Scientist: Which surface does this nanobody cover on its target, a DUF3151 domain-containing protein from Corynebacterium?

The target sequence is MAEQIRHSRDLFGAEHPEVRLPQELASSIPAEGAAGAGTAQSRESLEAAVSENLKDSGAWAALAEVLLAEGQSVQAYACARTGYHRGLDALRGNGWRGTGPVPWDHEPNQGVLRAIGALVQTARALGEDDEVVRCLNLLHDCDPAAAPALGLDGSGKKADSKPISEPGATPPAES

The starting nanobody is QVQLQESGGGLVQAGGSLRLSCAASGNTFSINMMGWYRQAPGKEREFVAAIFGSGFRVYADSVKGRFTISRDNAKNTVYLQMNSLKPEDTAVYYCASGFGEYWGQGTQVTVSS

Predicted structure:
Amino acid sequence: MAEQIRHSRDLFGAEHPEVRLPQELASSIPAEGAAGAGTAQSRESLEAAVSENLKDSGAWAALAEVLLAEGQSVQAYACARTGYHRGLDALRGNGWRGTGPVPWDHEPNQGVLRAIGALVQTARALGEDDEVVRCLNLLHDCDPAAAPALGLDGSGKKADSKPISEPGATPPAES
Amino acid sequence: QVQLQESGGGLVQAGGSLRLSCAASGNTFSINMMGWYRQAPGKEREFVAAIFGSGFRVYADSVKGRFTISRDNAKNTVYLQMNSLKPEDTAVYYCASGFGEYWGQGTQVTVSS
């Protein structure tokens, strides 16, 4: 059944062109950590980045990520959604027709792919499970390498689903 | 479930340094983001730093430039290098994952002037 679906459709035919965004659309905020670059980011610096370019989907995604880390899930969701729409607008303005390859290894594409990933994380935090599945499928349709690069599919090399036998922590009160 | 084990806290003089460690285990989504939070007596817990599976790092403005978060993906261990410590950094430091769903027990950092 799943293999039948894959064989019945050529996702890379002439009607589904590969999209590589132009270099000027590369995000000001790299998706991968630039070790040792003095690129310490904070909520304030990311707010400044999105204010300087409201179409910078990677900056919106980064702001969503820091808001999640601060426990601001609803605000994070709004930022992820904004980056998602700005990124899809950029894809459509560059030949994307709703499906087809958007390679992760092309740096200017990383902003929109990161924004889709941020929407996965924020939707999960808010319990919007159908949106999580939809966005993971979209991310995979763009490039199967994107979710691993964003750390969404086990790229952390941990004991996946291995039970923790001793829950010792008493969680502090939070939001 | 996720388990978090912190270490590295202690007493240090102002201007000094400490390195905190947090070993983690659990499923992919639960430990994709790892972070440090702190709570001083009588104050609300506040965000300190986080690192994502991608390597992206974020800091509270109050520690930016003095603290460095890093991750050893092979060991699922997150570190917080704290330099130029100030008495205001005195707090219990907590490791957390899953965007605050899982917490360690905390480690005390005391900075004397």
């Amino acid at each position: 059944m799943a293999e039948q679906i894959r064989h019945s459709r050529d996702l890379f035919g002439a009607e589904h062109p590969e999209v590589r965004l132009p270099q000027e659309l590369a995000s000001s905020i790299p998706a991968e950590g630039a070790a040792g670059a003095g690129t310490a980011q904070s909520r304030e610096s990311l707010e400044a980045a999105v204010s300087e370019n409201l179409k910078d989907s990677g900056a919106w995604a980064a702001l969503a990520e820091v808001l999640l880390a601060e426990g601001q899930s609803v605000q994070a969701y709004a930022c992820a959604r904004t980056g998602y729409h700005r990124g899809l607008d950029a894809l459509r303005g560059n030949g994307w027709r709703g499906t087809g390859p958007v390679p992760w290894d092309h740096e200017p594409n990383q902003g929109v792919l990161r924004a889709i990933g941020a929407l996965v994380q924020t939707a999960r935090a808010l319990g919007e499970d159908d949106e999580v599945v939809r966005c993971l499928n979209l991310l995979h349709d763009c490039d199967p390498a994107a979710a691993p690069a964003l750390g969404l599919d086990g790229s952390g090399k941990k004991a996946d689903s291995k039970p923790i036998s001793e829950p010792g922590a008493t969680p502090p009160a939070e939001s | 479930q996720v388990q978090l084990q912190e270490s590295g806290g202690g007493l240090v003089q102002a201007g000094g340094s400490l390195r905190l460690s947090c070993a983690a285990s659990g499923n992919t989504f639960s430990i994709n983001m790892m972070g440090w939070y702190r709570q001083a007596p009588g104050k609300e817990r506040e965000f300190v730093a986080a690192i994502f599976g991608s390597g992206f790092r974020v800091y509270a403005d109050s520690v930016k430039g003095r603290f460095t978060i890093s991750r050893d993906n092979a060991k699922n261990t997150v570190y917080l290098q704290m330099n130029s410590l100030k008495p205001e950094d005195t707090a219990v430091y907590y490791c957390a994952s899953g965007f605050g769903e899982y917490w360690g027990q905390g480690t005390q950092v005391t900075v004397s002037s």

Colleague: It covers a patch of helices and adjoining loops. Numbering sequentially along each chain, the binder's CDR2 lies against target A31, Q41, A62 and V66. Its framework residues Y37 and F47 meet target A69, and F99 in CDR3 rests on target L68 and Q121. Every structure and binding verdict here comes from computation, with nothing measured.

Scientist: Is S54→I, in the binder's CDR2, likely to strengthen binding?

Colleague: No, it probably weakens it greatly. Serine hydrogen-bonds to the backbone of target A31 and sits against target L150. Isoleucine is bulkier and has no hydroxyl, so it may both crowd the site and forfeit that bond. The model cannot place this candidate reliably.

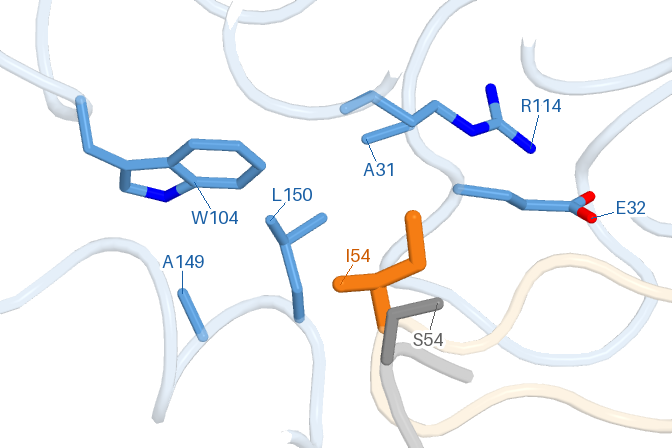
S54→I near target A31, W104 and L150, with the old side chain gray, the new one orange and target residues blue. Throughout, dashed lines are the polar contacts of just the one model drawn; only those that persist from model to model count as bonds in the text.

Scientist: Does S54→T/G98→N give the target a stronger partner than the starting design?

Colleague: Yes, a stronger one is predicted, and it becomes the current lead. Threonine keeps the hydrogen bond and the L150 contact while adding packing against target A31. Position 98, in CDR3, has no stable contact before or after. The binder shifts, bringing its V58 and K64 to target S42 and its F99 to target A69. A hydroxyl with an extra methyl plausibly suits position 54, but neither edit can claim the gain alone.

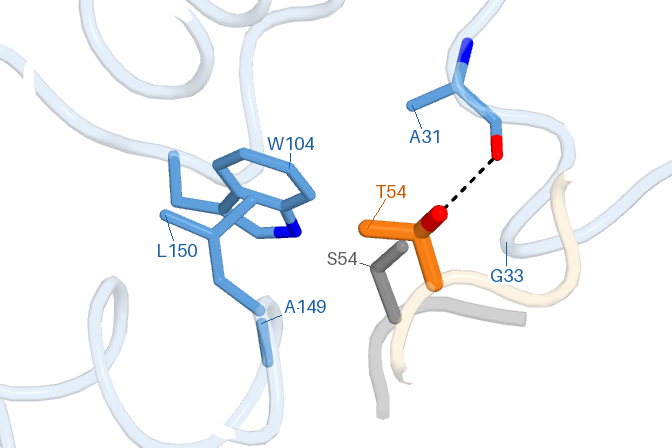
S54→T beside target A31, W104 and L150.

Scientist: So if I introduce R57→K in CDR2, does predicted binding go down?

Colleague: Yes, it drops. Arginine only grazes target G36 and Q41, and lysine grazes G33 and Q41. Both are positively charged, and such faint contacts don't explain the difference.

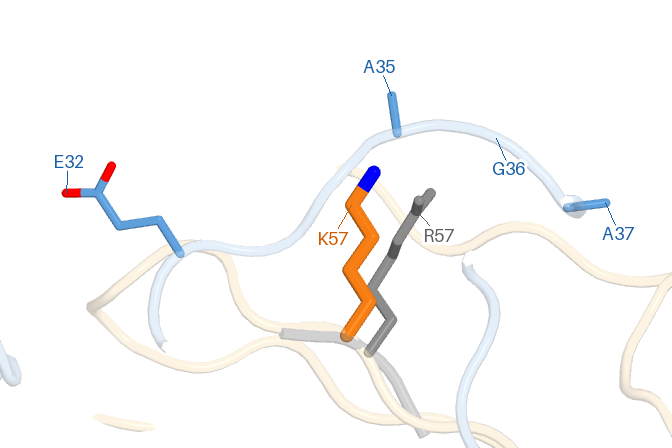
R57→K near target E32, G36 and A37.

Scientist: Should G100→N, in CDR3, go into the affinity-maturation round?

Colleague: No, it is predicted to undermine binding. Glycine has no lasting contact, and asparagine merely brushes target A69. The binder moves, and its K64 loses a hydrogen bond to target S42. The new polar group seems to earn little in return.

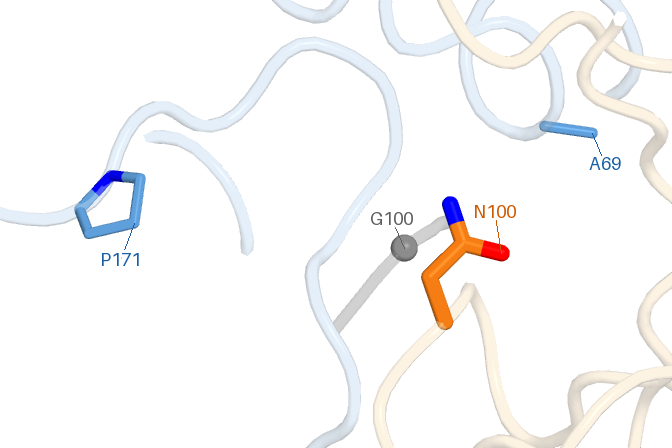
G100→N with target A69 and P171.

Scientist: Will the target be bound less tightly after R57→M?

Colleague: No, more tightly in the model, so this candidate becomes the current lead. Methionine lightly touches target G33 and Q41, much as lysine does, and neighbouring binder V58 gains packing against Q41. An uncharged, flexible chain may settle beside this loop more easily than either basic residue, though that is an inference.

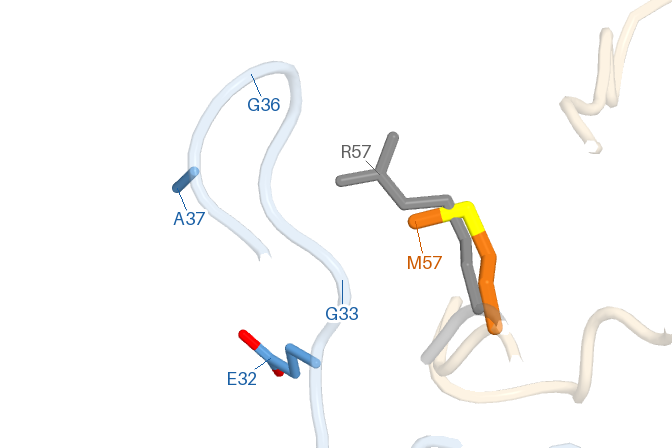
R57→M near target E32, G33 and G36.

Scientist: Is F56→Y, also in CDR2, likely to strengthen binding?

Colleague: No, it probably weakens it severely. Phenylalanine nestles among target I29, Q41, L46, A62 and R114, a largely hydrophobic pocket. Tyrosine adds just a hydroxyl, yet no dependable binding arrangement emerges. The pocket may lack room or a polar partner for it.

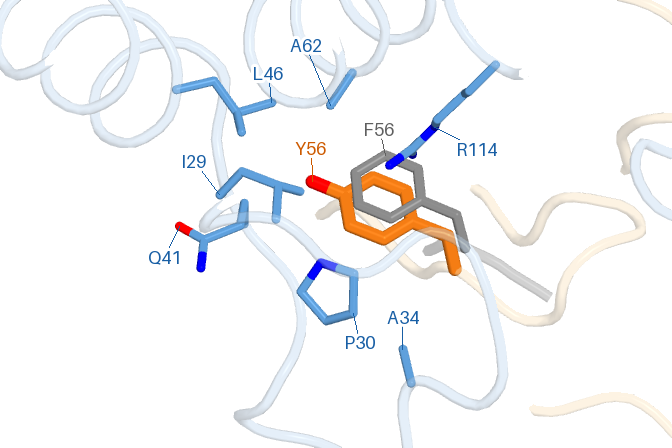
F56→Y among target I29, Q41, L46, A62 and R114.

Scientist: Would T54→A/F56→Y give the target a stronger partner than the current lead?

Colleague: No, a far weaker one is predicted, with no trustworthy placement. Alanine removes the hydroxyl that bonds to target A31 and trims a side chain that lies against A31, W104 and L150. But F56→Y is just as damaging alone, so the cost of alanine remains unknown.

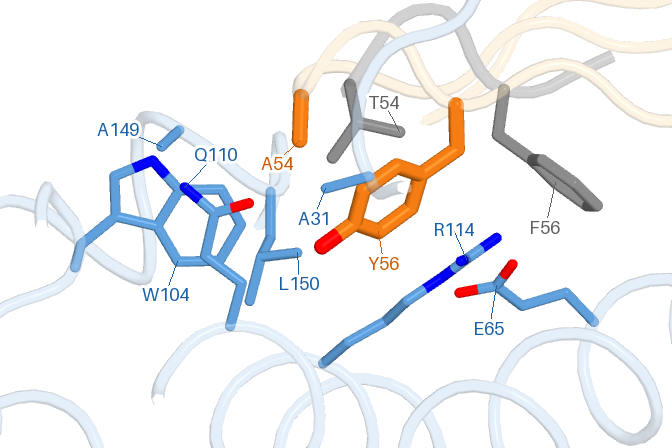
T54→A/F56→Y with target A31, W104, R114 and L150.

Scientist: If I introduce G55→H, between those two positions, does binding go down?

Colleague: Yes, the prediction is a steep drop. Glycine only skims target G33, and with histidine the model finds no convincing complex. Glycine permits close approach and backbone angles that other residues resist, and either could matter here.

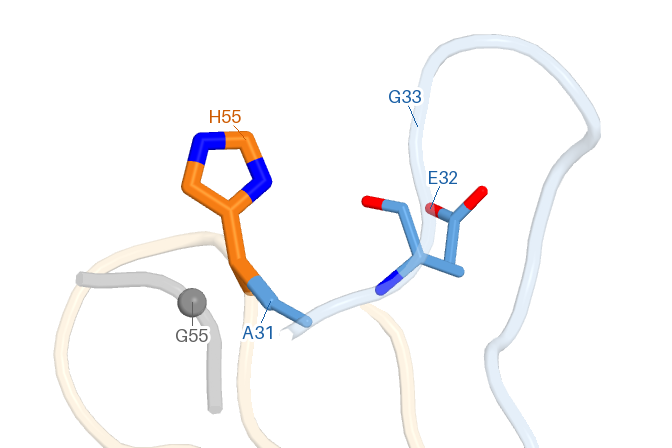
G55→H beside target A31, E32 and G33.

Scientist: Does F56→L belong in the affinity-maturation round?

Colleague: No, it is expected to undermine binding badly, and the binder's position becomes uncertain. Leucine is hydrophobic too, but smaller and branched. It presumably cannot fill the space between target I29, L46 and A62 as the flat ring does.

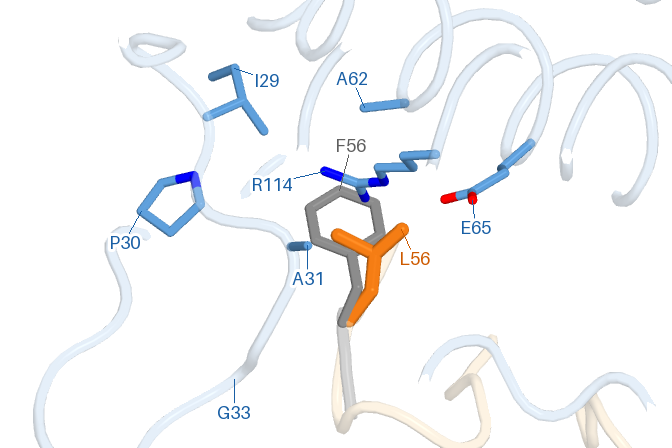
F56→L, overlaid on the earlier design's pose, near target I29, A62 and R114.

Scientist: Will the target be held less tightly after G55→A?

Colleague: Yes, much less tightly by the prediction. A single methyl beside target G33 is enough to leave the complex without a reliable arrangement. That suggests histidine's problem goes beyond its bulk, and that this spot needs glycine itself.

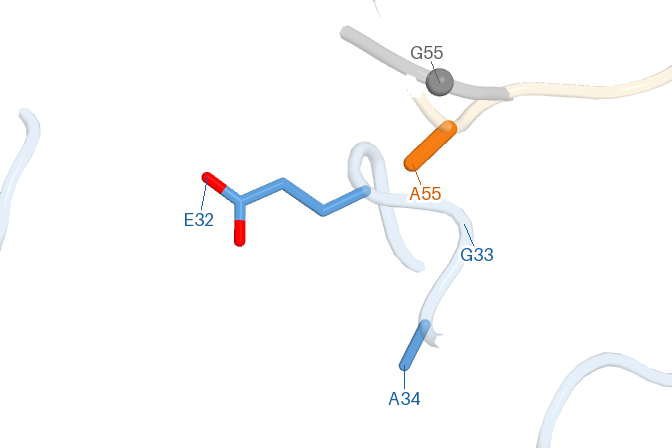
G55→A, overlaid on the earlier design's pose, beside target E32, G33 and A34.

Scientist: Is Y59→T in CDR2, together with E101→Y in CDR3, likely to strengthen binding?

Colleague: No, it is probably neutral, so the current lead stays. Threonine loses tyrosine's packing on target A40 but keeps the hydrogen bond to Q41, which joins the two backbones. Y101 reaches target D160 and I164, where glutamate has no regular partner. As the binder shifts, its F52 gains target A69 and its D61 bonds to the target's E44 backbone. Meanwhile binder M33, F56 and K64 part from target A69, R114 and A40, respectively. Gains and losses may simply cancel.

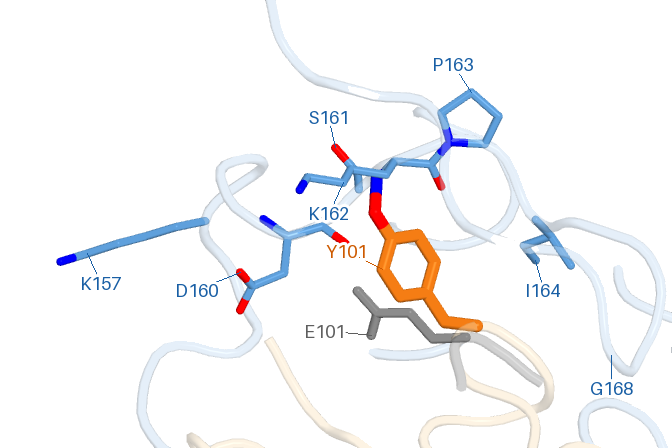
E101→Y near target D160, S161 and I164.

Scientist: Does I31→H in CDR1, combined with E101→Y, give the target a stronger partner?

Colleague: No, a much weaker one in the model. Isoleucine scarcely meets target G151, whereas histidine presses against G151 and P148 and hydrogen-bonds to the P148 backbone. Y101 now rests on target S161. However, the binder shifts, breaking hydrogen bonds from its N32 to target Q121 and its T54 to target A31, and separating its F56 from target L46. The new contacts seem to cost more valuable ones. Histidine is the likelier cause, since E101→Y also appears in a neutral candidate, but neither edit is isolated.

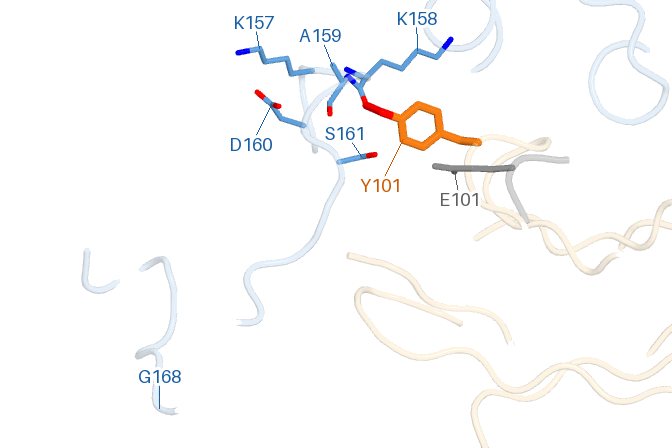
E101→Y near target K158, D160 and S161.

Scientist: If I introduce G55→L, does binding go down?

Colleague: Yes, it is predicted to fall sharply, with no credible placement. Leucine offers a hydrophobic surface where glycine just skirts target G33, but it fares like histidine and alanine. A lack of space or a strained backbone would fit all three.

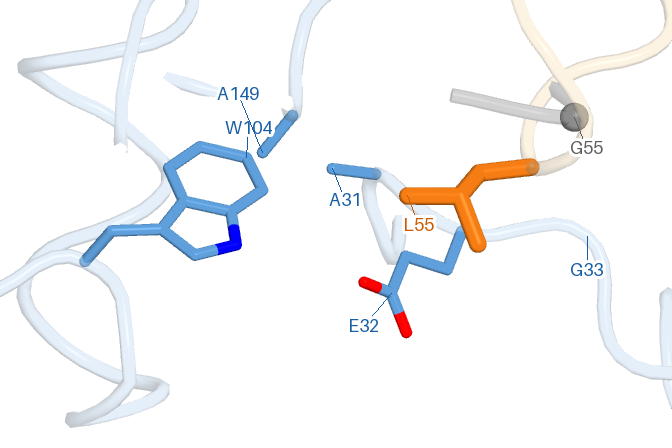
G55→L, overlaid on the earlier design's pose, near target A31, G33 and W104.

Scientist: Should F56→E go forward for affinity maturation?

Colleague: No, it seriously undermines predicted binding, and the model cannot settle on a complex. Glutamate could in principle pair with target R114, but it gives up the ring and would bring a charge among target I29, L46 and A62. Burying that charge is probably costly.

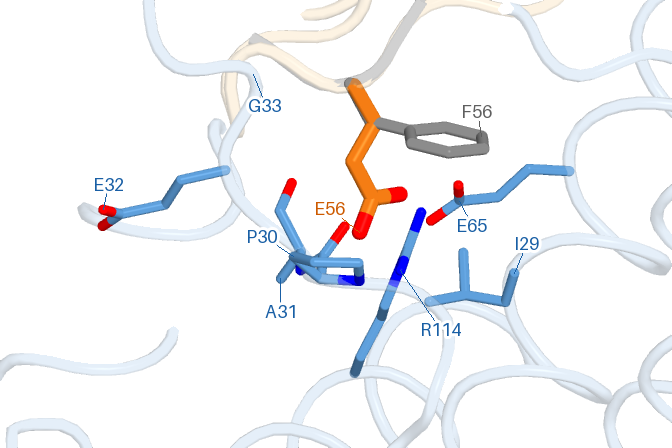
F56→E, overlaid on the earlier design's pose, near target I29, E65 and R114.

Scientist: Will the target be bound less tightly after V58→A, in CDR2?

Colleague: No, tighter binding is predicted, making this the current lead. Valine leans on target Q41, S42 and V66, while alanine only brushes Q41 and V66. The binder shifts, and its F52 gains packing against target V66 and A69, although its F56 leaves target R114. The smaller side chain may let the F52 ring sit more snugly on the helix.

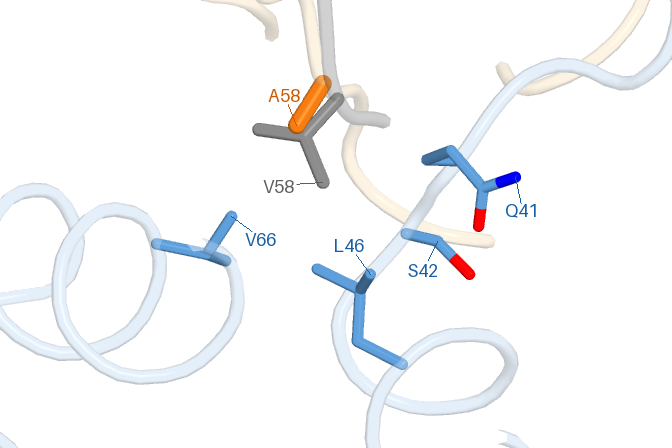
V58→A near target Q41, S42 and V66.

Scientist: Is G100→L likely to strengthen binding?

Colleague: No, it is probably neutral, and the current lead stands. Leucine reaches target I164, where glycine has no steady partner, but binder K64 loses its hydrogen bond and packing with target S42. Asparagine at 100 also costs that bond, so leucine's hydrophobic contact may be what makes up the difference.

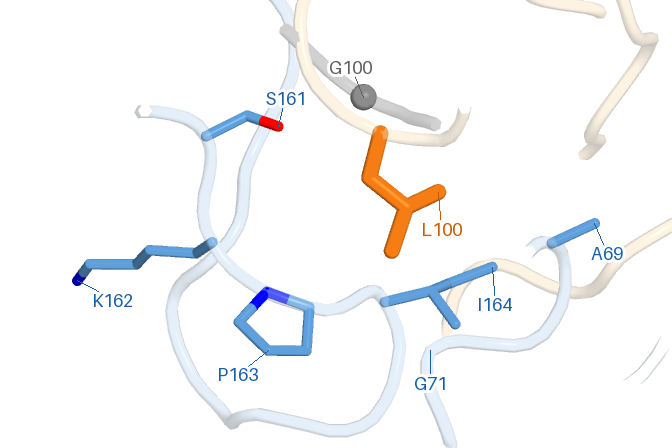
G100→L near target A69, P163 and I164.

Scientist: Which design comes out best overall?

Colleague: The one carrying S54→T/R57→M/V58→A/G98→N. It is predicted to bind far better than the starting design, and its interface is modelled with confidence.

Its sequence is QVQLQESGGGLVQAGGSLRLSCAASGNTFSINMMGWYRQAPGKEREFVAAIFGTGFMAYADSVKGRFTISRDNAKNTVYLQMNSLKPEDTAVYYCASNFGEYWGQGTQVTVSS

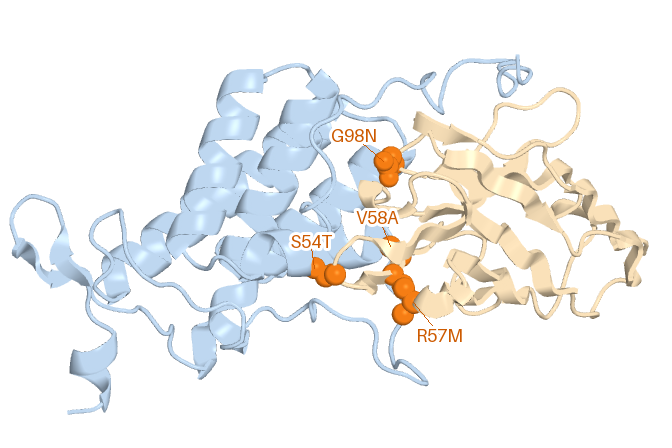
The whole final complex, with the target pale blue, the binder pale orange and side chains that differ from the start as orange spheres.

Scientist: What does this target want from a binder?

Colleague: The predictions favor a closely fitted CDR2. Position 54 suits a small hydroxyl-bearing residue, threonine in the best design, bonding to the target's A31 backbone. Position 55 favors glycine and 56 phenylalanine, whose ring sits among target I29, L46 and A62. In the final model, their backbones also hydrogen-bond to target G33 and A31, respectively. Uncharged methionine is preferred at 57 and little alanine at 58, with binder F52 lying on target E65, V66 and A69.

Around that core, binder M33, Y37, F47 and F99 gather on target A69. Binder N32 bonds to target Q121, the Y59 backbone to target Q41, and D61 and K64 to target S42. Most of these supporting residues go unvaried, so their ideal side chains are unknown.

The predictions argue against isoleucine at 54, any side chain at 55, replacing phenylalanine at 56, lysine at 57 and asparagine at 100. Extra CDR3 contacts with the target's C-terminal stretch bring no net predicted gain in these candidates, so the better bet is preserving the fit of CDR2.